The target is an archaeal DUF3303 domain-containing protein.

Target sequence: MDMTLAFLVFYKIRALSNQEKEDAKREWEDFKAKLPSDMRIIGEYEHAWGSDYNGVFILETDNMSSFLSWWPKFRDLTRWYVTETRTITCTKA

Starting nanobody, numbered sequentially along the chain: QVQLQESGGGLVQAGGSLRLSCAASGTISSNAIMGWYRQAPGKERELVASILSNGFANYADSVKGRFTISRDNAKNTVYLQMNSLKPEDTAVYYCAVIDLDGVLDEDDYFYWGQGTQVTVSS

Predicted complex (target, then binder):
């Protein structure tokens, strides 16, 4: 049994048209619906103040194999508008 | 660009040991995950072990207690010590680097080595 890890994924996005924003949101929601059962997105937040990242989501995994298979699919899905990611990896306190 | 070079594979009797090494050339983010996968004939590639830059390691249930992953951050090298080897461990072993930080529009987020054959005879 592996310890639960949390990934705080900060992201930057390029400027998007309203149609692109709708497309990106739809793609993301569809992708989240296929999240493996040993993974959870426990929070999603958009930037208000204090940094130049556009948002952050918090993902937990009980299985590193699931996360490692998921990560490149996530990046491939979002590379047309996500210009940068920064990830903080945590153990659950 | 990151290039991975595995070494240390070979033929060994059941109960024996092998140590795999994988050196990464190029720039790796400080937040990259390094790991080992294996693929037996007719089977899907599976994660064997992974290790974070701070040394936190994860293992597949089938290898816990027998395999140990470690890394040398100064050399960008990951190792897999395989003890108490079984015929079921026979596979091509692949080194992998997974980059969780990306700032380039053409970033590759998952790098693979060429693989090294491990054969465990009974």
């Amino acid at each position: 049994m592996d310890m639960t890890l949390a990934f705080l994924v900060f992201y930057k996005i390029r400027a998007l048209s309203n149609q692109e924003k709708e497309d990106a949101k739809r793609e993301w929601e569809d992708f989240k619906a296929k999240l493996p059962s040993d993974m959870r997105i426990i929070g999603e937040y958009e930037h208000a103040w204090g940094s130049d990242y556009n948002g952050v989501f918090i993902l937990e995994t009980d299985n590193m194999s699931s996360f490692l298979s998921w990560w490149p699919k996530f990046r491939d899905l979002t590379r047309w508008y996500v210009t940068e990611t920064r990830t903080i990896t945590c153990t659950k306190a | 660009q990151v290039q991975l070079q595995e070494s240390g594979g070979g033929l060994v009797q059941a109960g024996g040991s092998l140590r795999l090494s994988c050196a990464a050339s190029g720039t790796i983010s400080s937040n990259a995950i390094m790991g080992w996968y294996r693929q037996a004939p007719g089977k899907e590639r599976e994660l064997v072990a992974s290790i974070l830059s701070n040394g936190f390691a994860n293992y597949a249930d089938s290898v816990k207690g027998r395999f140990t992953i470690s890394r040398d951050n100064a050399k960008n090298t990951v190792y897999l010590q395989m003890n108490s080897l079984k015929p079921e461990d026979t596979a091509v072993y692949y080194c992998a680097v997974i980059d969780l930080d990306g700032v380039l529009d053409e970033d590759d987020y998952f790098y693979w080595g060429q693989g090294t054959q491990v054969t465990v005879s009974s």

All structures and binding effects here are model predictions, not experimental findings.

## Variant 1

Problem: Is F56Y/G102Q/Y109T a downgrade from the starting binder?

Solution: No, it is a predicted upgrade and becomes the parent. In CDR3, Q102 keeps glycine's backbone hydrogen bonds to target T85 and adds a side chain that bonds to target W71 and R75. Binder position 109 shifts from target R75 to W71 and P72, while Y56 in CDR2 trades target L5 for T91. The added bonds plausibly help, though no substitution is tested alone.

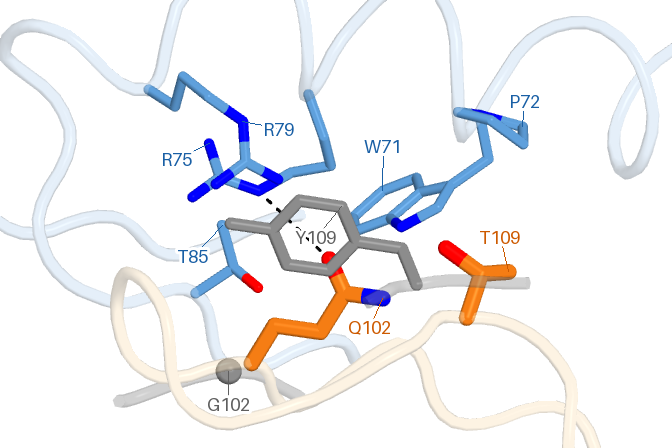
G102Q/Y109T, with old side chains gray, new ones orange, and target W71, P72, R75, R79 and T85 blue. Each close-up shows one of several predicted models, with close polar atoms joined by dashes; some don't hold up in repeat predictions, and the text doesn't count them.

## Variant 2

Problem: Imagine the parent with I33N/L100W. How does its affinity compare?

Solution: Predicted affinity is far lower, and no reliable binding mode emerges. The parent's L100, in CDR3, nestles against target F7, F67, W71 and T87, while its CDR1 residue I33 touches target M64. Tryptophan may overfill that aromatic pocket, and polar asparagine may suit methionine poorly.

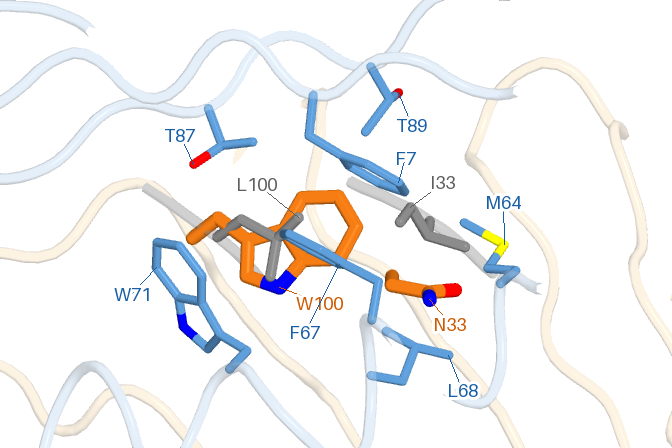
L100W/I33N near target F7, M64, F67 and W71.

## Variant 3

Problem: Does Q102R/V103F/F110I sacrifice binding strength?

Solution: Yes, predicted strength falls sharply. In CDR3, F103 spreads across more of the target, and position 110 moves from target L68 to P72. However, binder R102 only grazes target T85, losing glutamine's hydrogen bonds, and binder L104 loses its backbone bond to target T83. Extra packing seemingly cannot replace pairing with this strand.

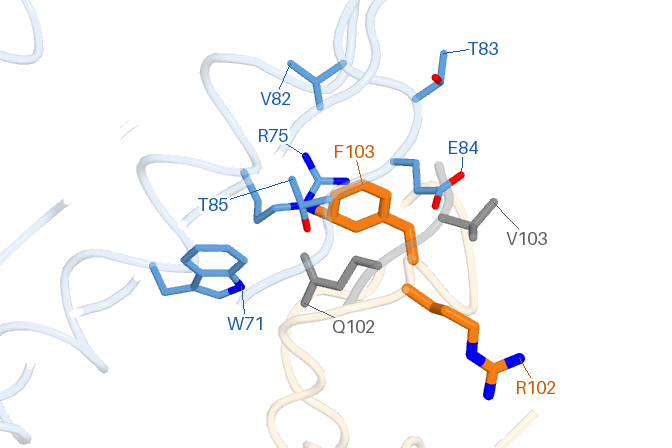
Q102R/V103F beside target R75, E84 and T85.

## Variant 4

Problem: What would you expect from I33L/F110A?

Solution: Expect much weaker binding, with no convincing docked structure. Leucine changes the branching of the binder side chain facing target M64, and alanine removes the ring resting on target L68. Either could loosen the grip on this hydrophobic helix face.

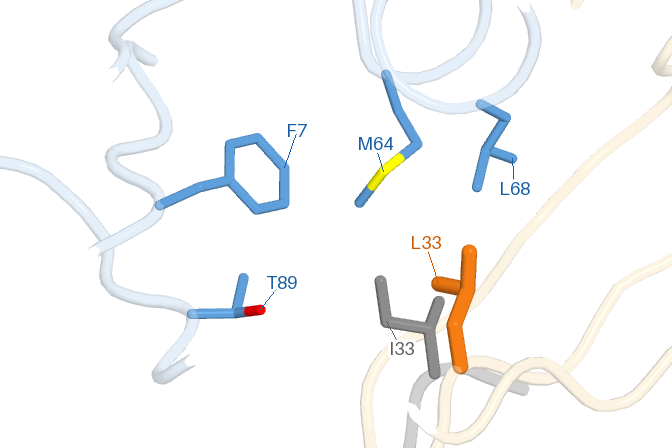
I33L near target F7, M64 and L68.

## Variant 5

Problem: Would you keep N31L/S50V/T109M or drop it?

Solution: Drop it, as modelled binding suffers badly. Binder V50 in CDR2 settles against target M64, and binder M109 adds target L68. But leucine at CDR1 position 31 cannot reproduce asparagine's hydrogen bond to the target T87 backbone, and binder K64 loses its salt bridge to target D2. The polar losses may outweigh the new packing.

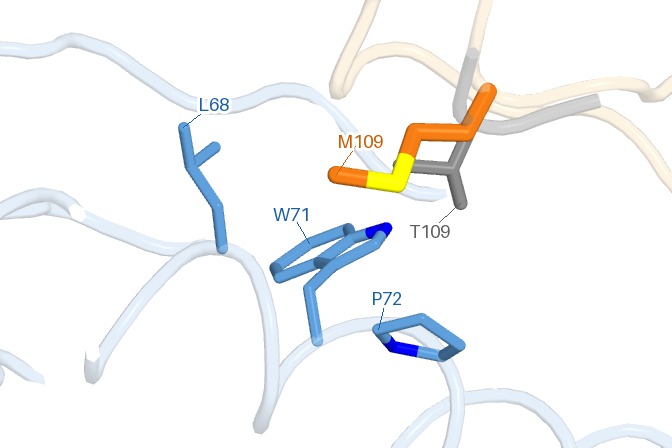
T109M beside target L68, W71 and P72.

## Variant 6

Problem: Which binds more tightly, L100H/D101Q/Q102T or the parent?

Solution: The parent, by a wide predicted margin. The variant cannot be placed with confidence. In the parent, these consecutive CDR3 residues fill the aromatic pocket and hydrogen-bond along target T85 and T87. Burying polar histidine is a plausible cost, but the three effects cannot be separated.

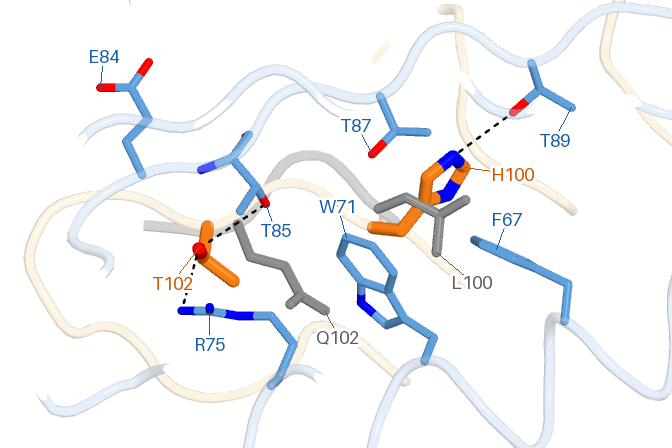
L100H/Q102T near target F67, W71, T85 and T87.

## Variant 7

Problem: Should N31Y/D101L/T109K count as a downgrade?

Solution: Yes, a large predicted one, with no trustworthy pose. The parent's N31 and D101 both hydrogen-bond to the target T87 backbone, a job that bulky tyrosine and nonpolar leucine may do poorly. Lysine also brings charge to a binder position that lies against target W71 and P72.

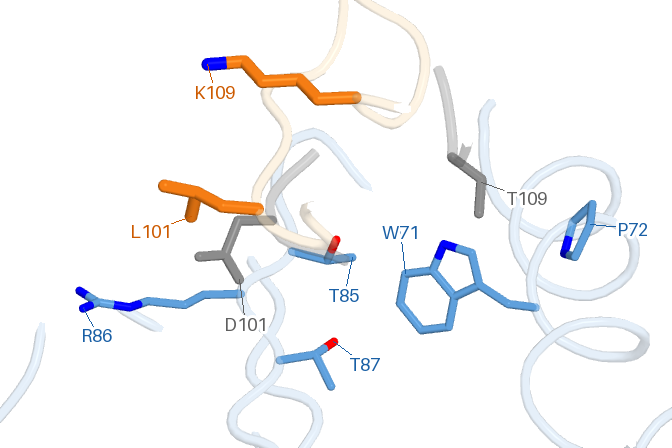
D101L/T109K with target W71, P72, R86 and T87.

## Variant 8

Problem: Suppose the binder differs from the parent only by N31S/Q102V/T109Y. What happens to affinity?

Solution: Computed affinity drops steeply. Binder Y109 gains a hydrogen bond to the target P72 backbone, but the shorter S31 hardly reaches target T87. Binder V102 keeps its backbone pairing while losing the side-chain bonds to target W71 and R75. Those missing bonds probably contribute.

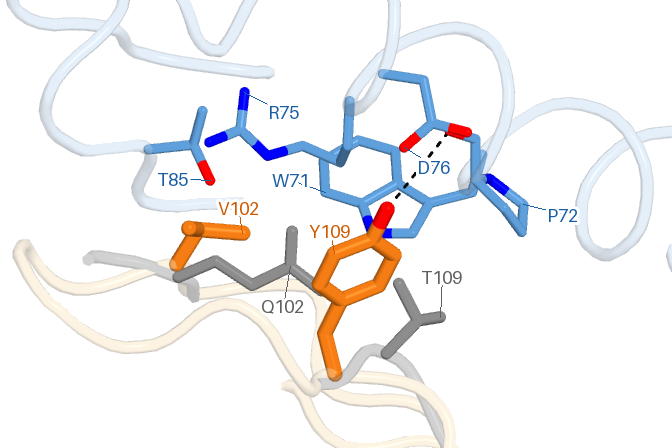
Q102V/T109Y beside target W71, P72, R75 and T85.

## Variant 9

Problem: Does I33L/L104W cost binding strength?

Solution: Yes, predicted binding weakens. Binder L33 still meets target M64, and W104 in CDR3 covers a broad patch including target F74, R75 and V82. Elsewhere, though, binder L100 loses target F7 and binder I98 loses target L68. Accommodating the large ring may disturb the rest of the loop.

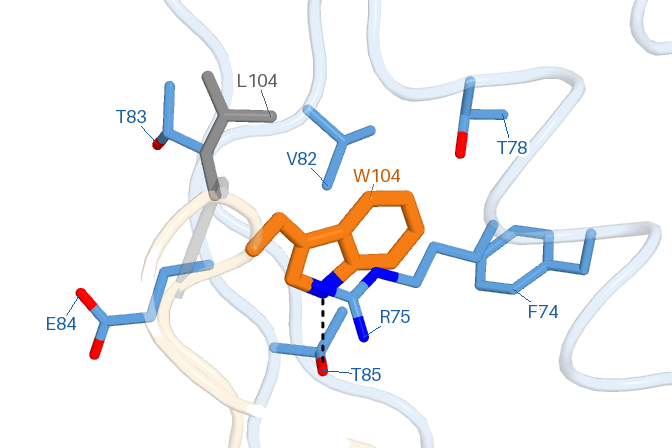
L104W among target F74, R75, V82 and T83.

## Variant 10

Problem: What should happen if I98V/L100G is applied?

Solution: Expect far weaker binding, without a dependable model of the complex. Valine shortens the CDR3 side chain touching target L68, and glycine removes the one filling the aromatic pocket. An empty pocket and a floppier loop are likely explanations.

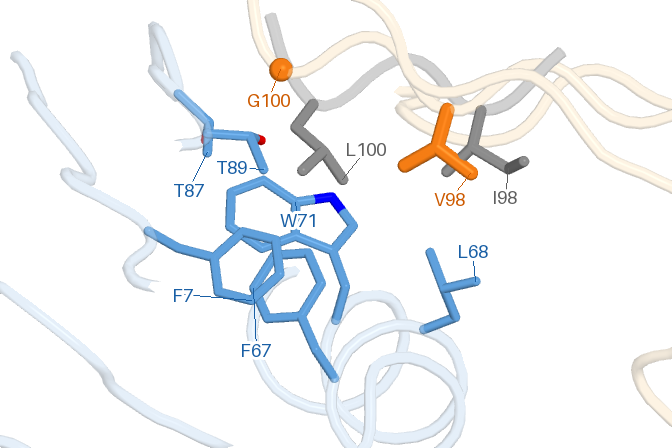
L100G/I98V near target F7, F67, L68 and W71.

## Variant 11

Problem: Is S50Y/L100F one to keep or drop?

Solution: Drop it, since predicted binding declines. Binder F100 retains its backbone bonds but exchanges target F7 for L68. Binder Y50 leans on target M64, while the binder's N58 and framework L47 lose that contact. Both rings find partners, but perhaps at the expense of a better fit.

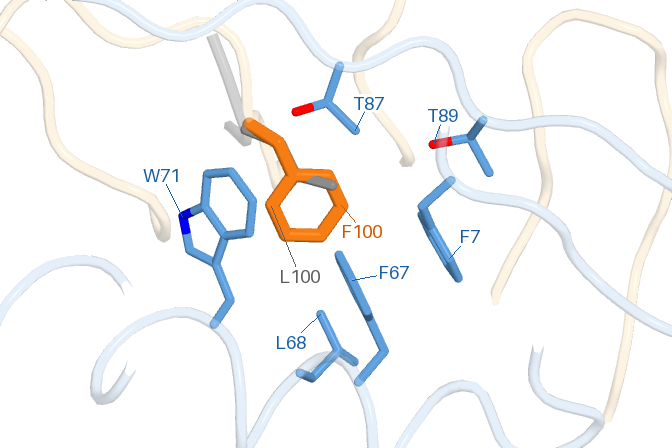
L100F among target F7, F67, L68 and W71.

## Variant 12

Problem: Compare N58E/L100H with the parent. Which holds the target more tightly?

Solution: The parent is predicted to. In CDR2, E58 gains a hydrogen bond to the target M64 backbone. Binder H100 bonds to target T89 but gives up target F7 and the backbone bond to T85. This suggests that a new polar bond is poor compensation for leucine's hydrophobic fit.

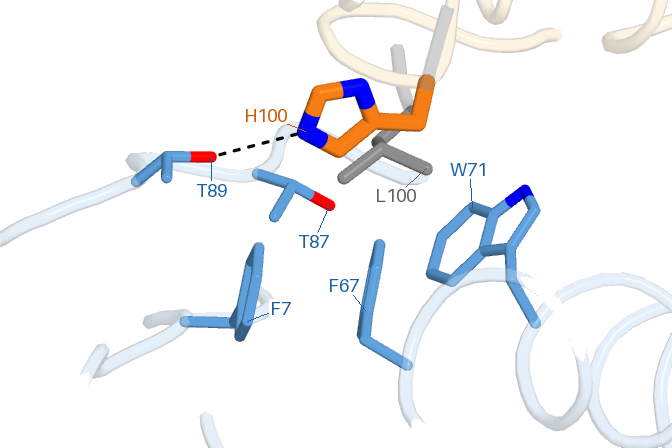
L100H beside target F7, W71, T87 and T89.

## Variant 13

Problem: Is N31S/Y56F/Q102V a step down from the parent?

Solution: Yes, a predicted downgrade. Binder F56 picks up target L5, but S31 and V102 again forfeit hydrogen bonds to target T87, W71 and R75. Salt bridges to target D2 and R79 also disappear. As in variant 8, weakened polar contacts may be responsible.

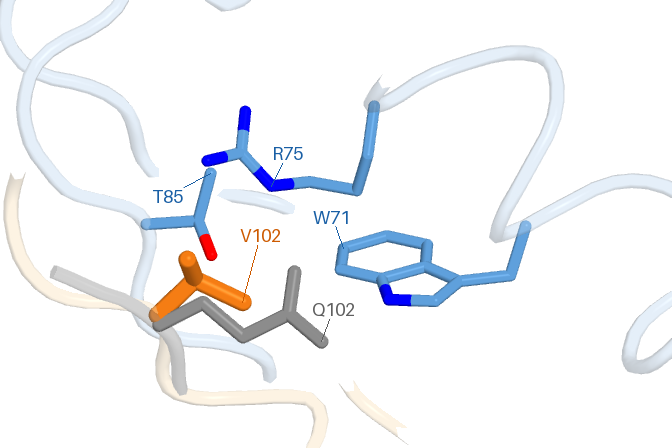
Q102V with target W71, R75 and T85.

## Variant 14

Problem: Picture the parent carrying N58Q/Q102T. How does affinity compare?

Solution: Predicted affinity is higher, making this the new parent. The longer binder Q58 reaches the backbone of target D62 and M64. Binder T102 keeps the strand pairing and adds hydrogen bonds to target T85, which similarly shaped valine cannot make without a hydroxyl. Glutamine's bonds to target W71 and R75 therefore appear replaceable.

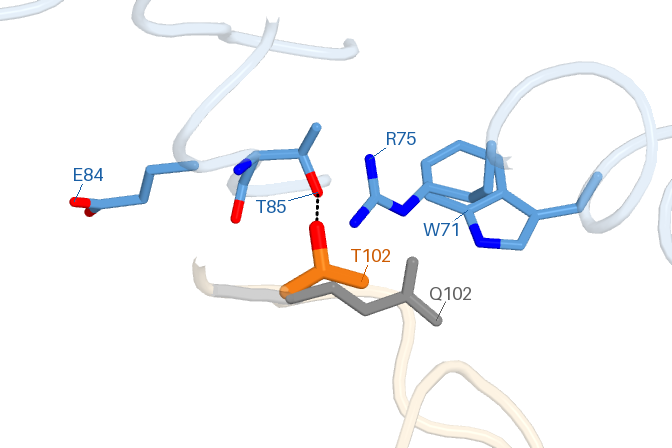
Q102T beside target W71, R75, E84 and T85.

## Variant 15

Problem: Does Y56W/L100F give up binding strength?

Solution: Yes, a great deal in the model. Binder W56 reaches target M1 but loses tyrosine's contact with target L5 and its hydrogen bond to the M3 backbone. Binder F100 again misses target F7. Larger rings seem to fit these sites less well.

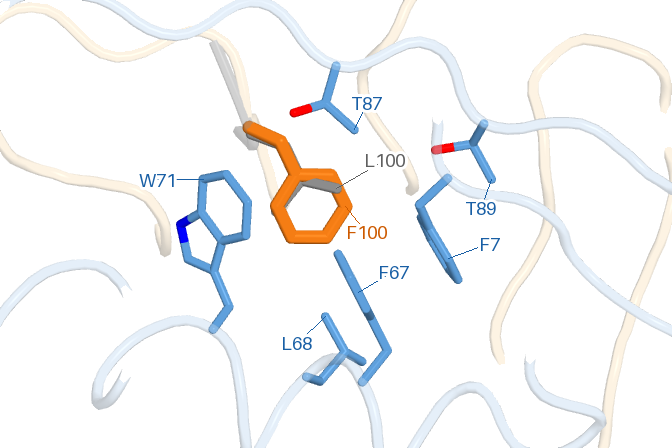
L100F near target F7, F67, L68 and W71.

## Variant 16

Problem: What would you expect of L52I/V103T?

Solution: Expect stronger binding, probably, so both substitutions carry forward. In CDR2, I52 retains target M64 and T89, while T103 in CDR3 sits more firmly against target E84. Binder N54 gains a hydrogen bond to target T91, but binder T102 loses one to the target T85 backbone. These mixed changes do not clearly explain the gain.

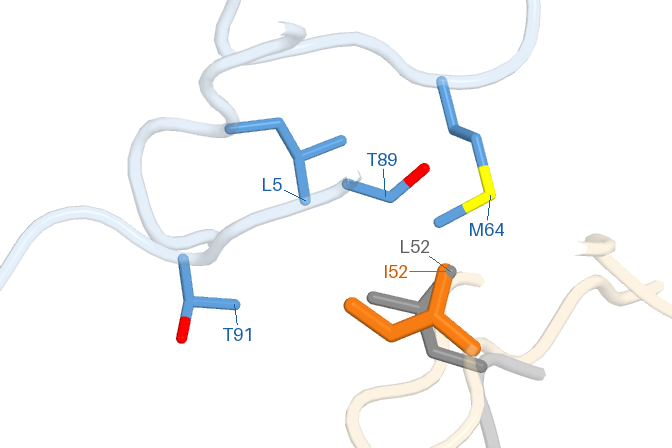
L52I among target L5, M64, T89 and T91.

## The resulting binder

The best design carries L52I/F56Y/N58Q/G102T/V103T/Y109T and is predicted to bind far better than the start.

Final sequence: QVQLQESGGGLVQAGGSLRLSCAASGTISSNAIMGWYRQAPGKERELVASIISNGYAQYADSVKGRFTISRDNAKNTVYLQMNSLKPEDTAVYYCAVIDLDTTLDEDDTFYWGQGTQVTVSS

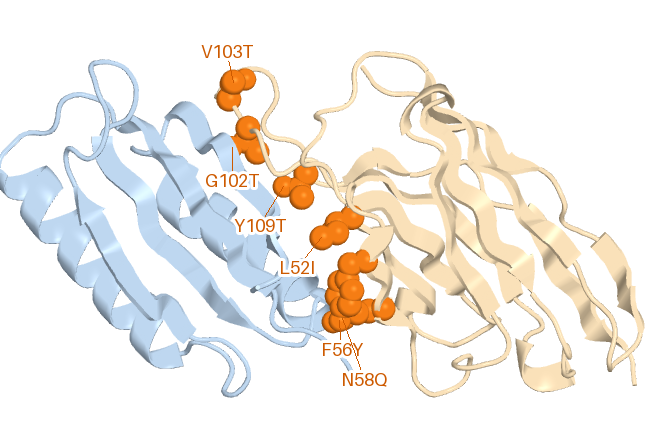
The final complex, with the target pale blue, the binder pale orange, and side chains that differ from the start as orange spheres.

## What this target wants

The predictions favor a CDR3 whose backbone pairs with the target strand from T83 to T87, with binder L100 tucked against target F7, F67 and W71. Every variant replacing that leucine fares worse, although each carries other substitutions too. Short polar side chains suit the strand: binder N31 and D101 bond to target T87, binder T102 bonds to target T85, and binder T103 rests on target E84.

Around this core, the models favor hydrophobic binder residues I33, I52, I98 and F110 over target M64 and L68. Binder Y56 and Q58 supply hydrogen bonds to the target backbone, binder T109 meets target W71, and acidic binder D107 pairs with target R75 and R79.

The predictions argue against bulkier rings at binder positions 56, 100 and 104, against replacing binder N31 or I33, and against gaining contact area at the cost of strand pairing.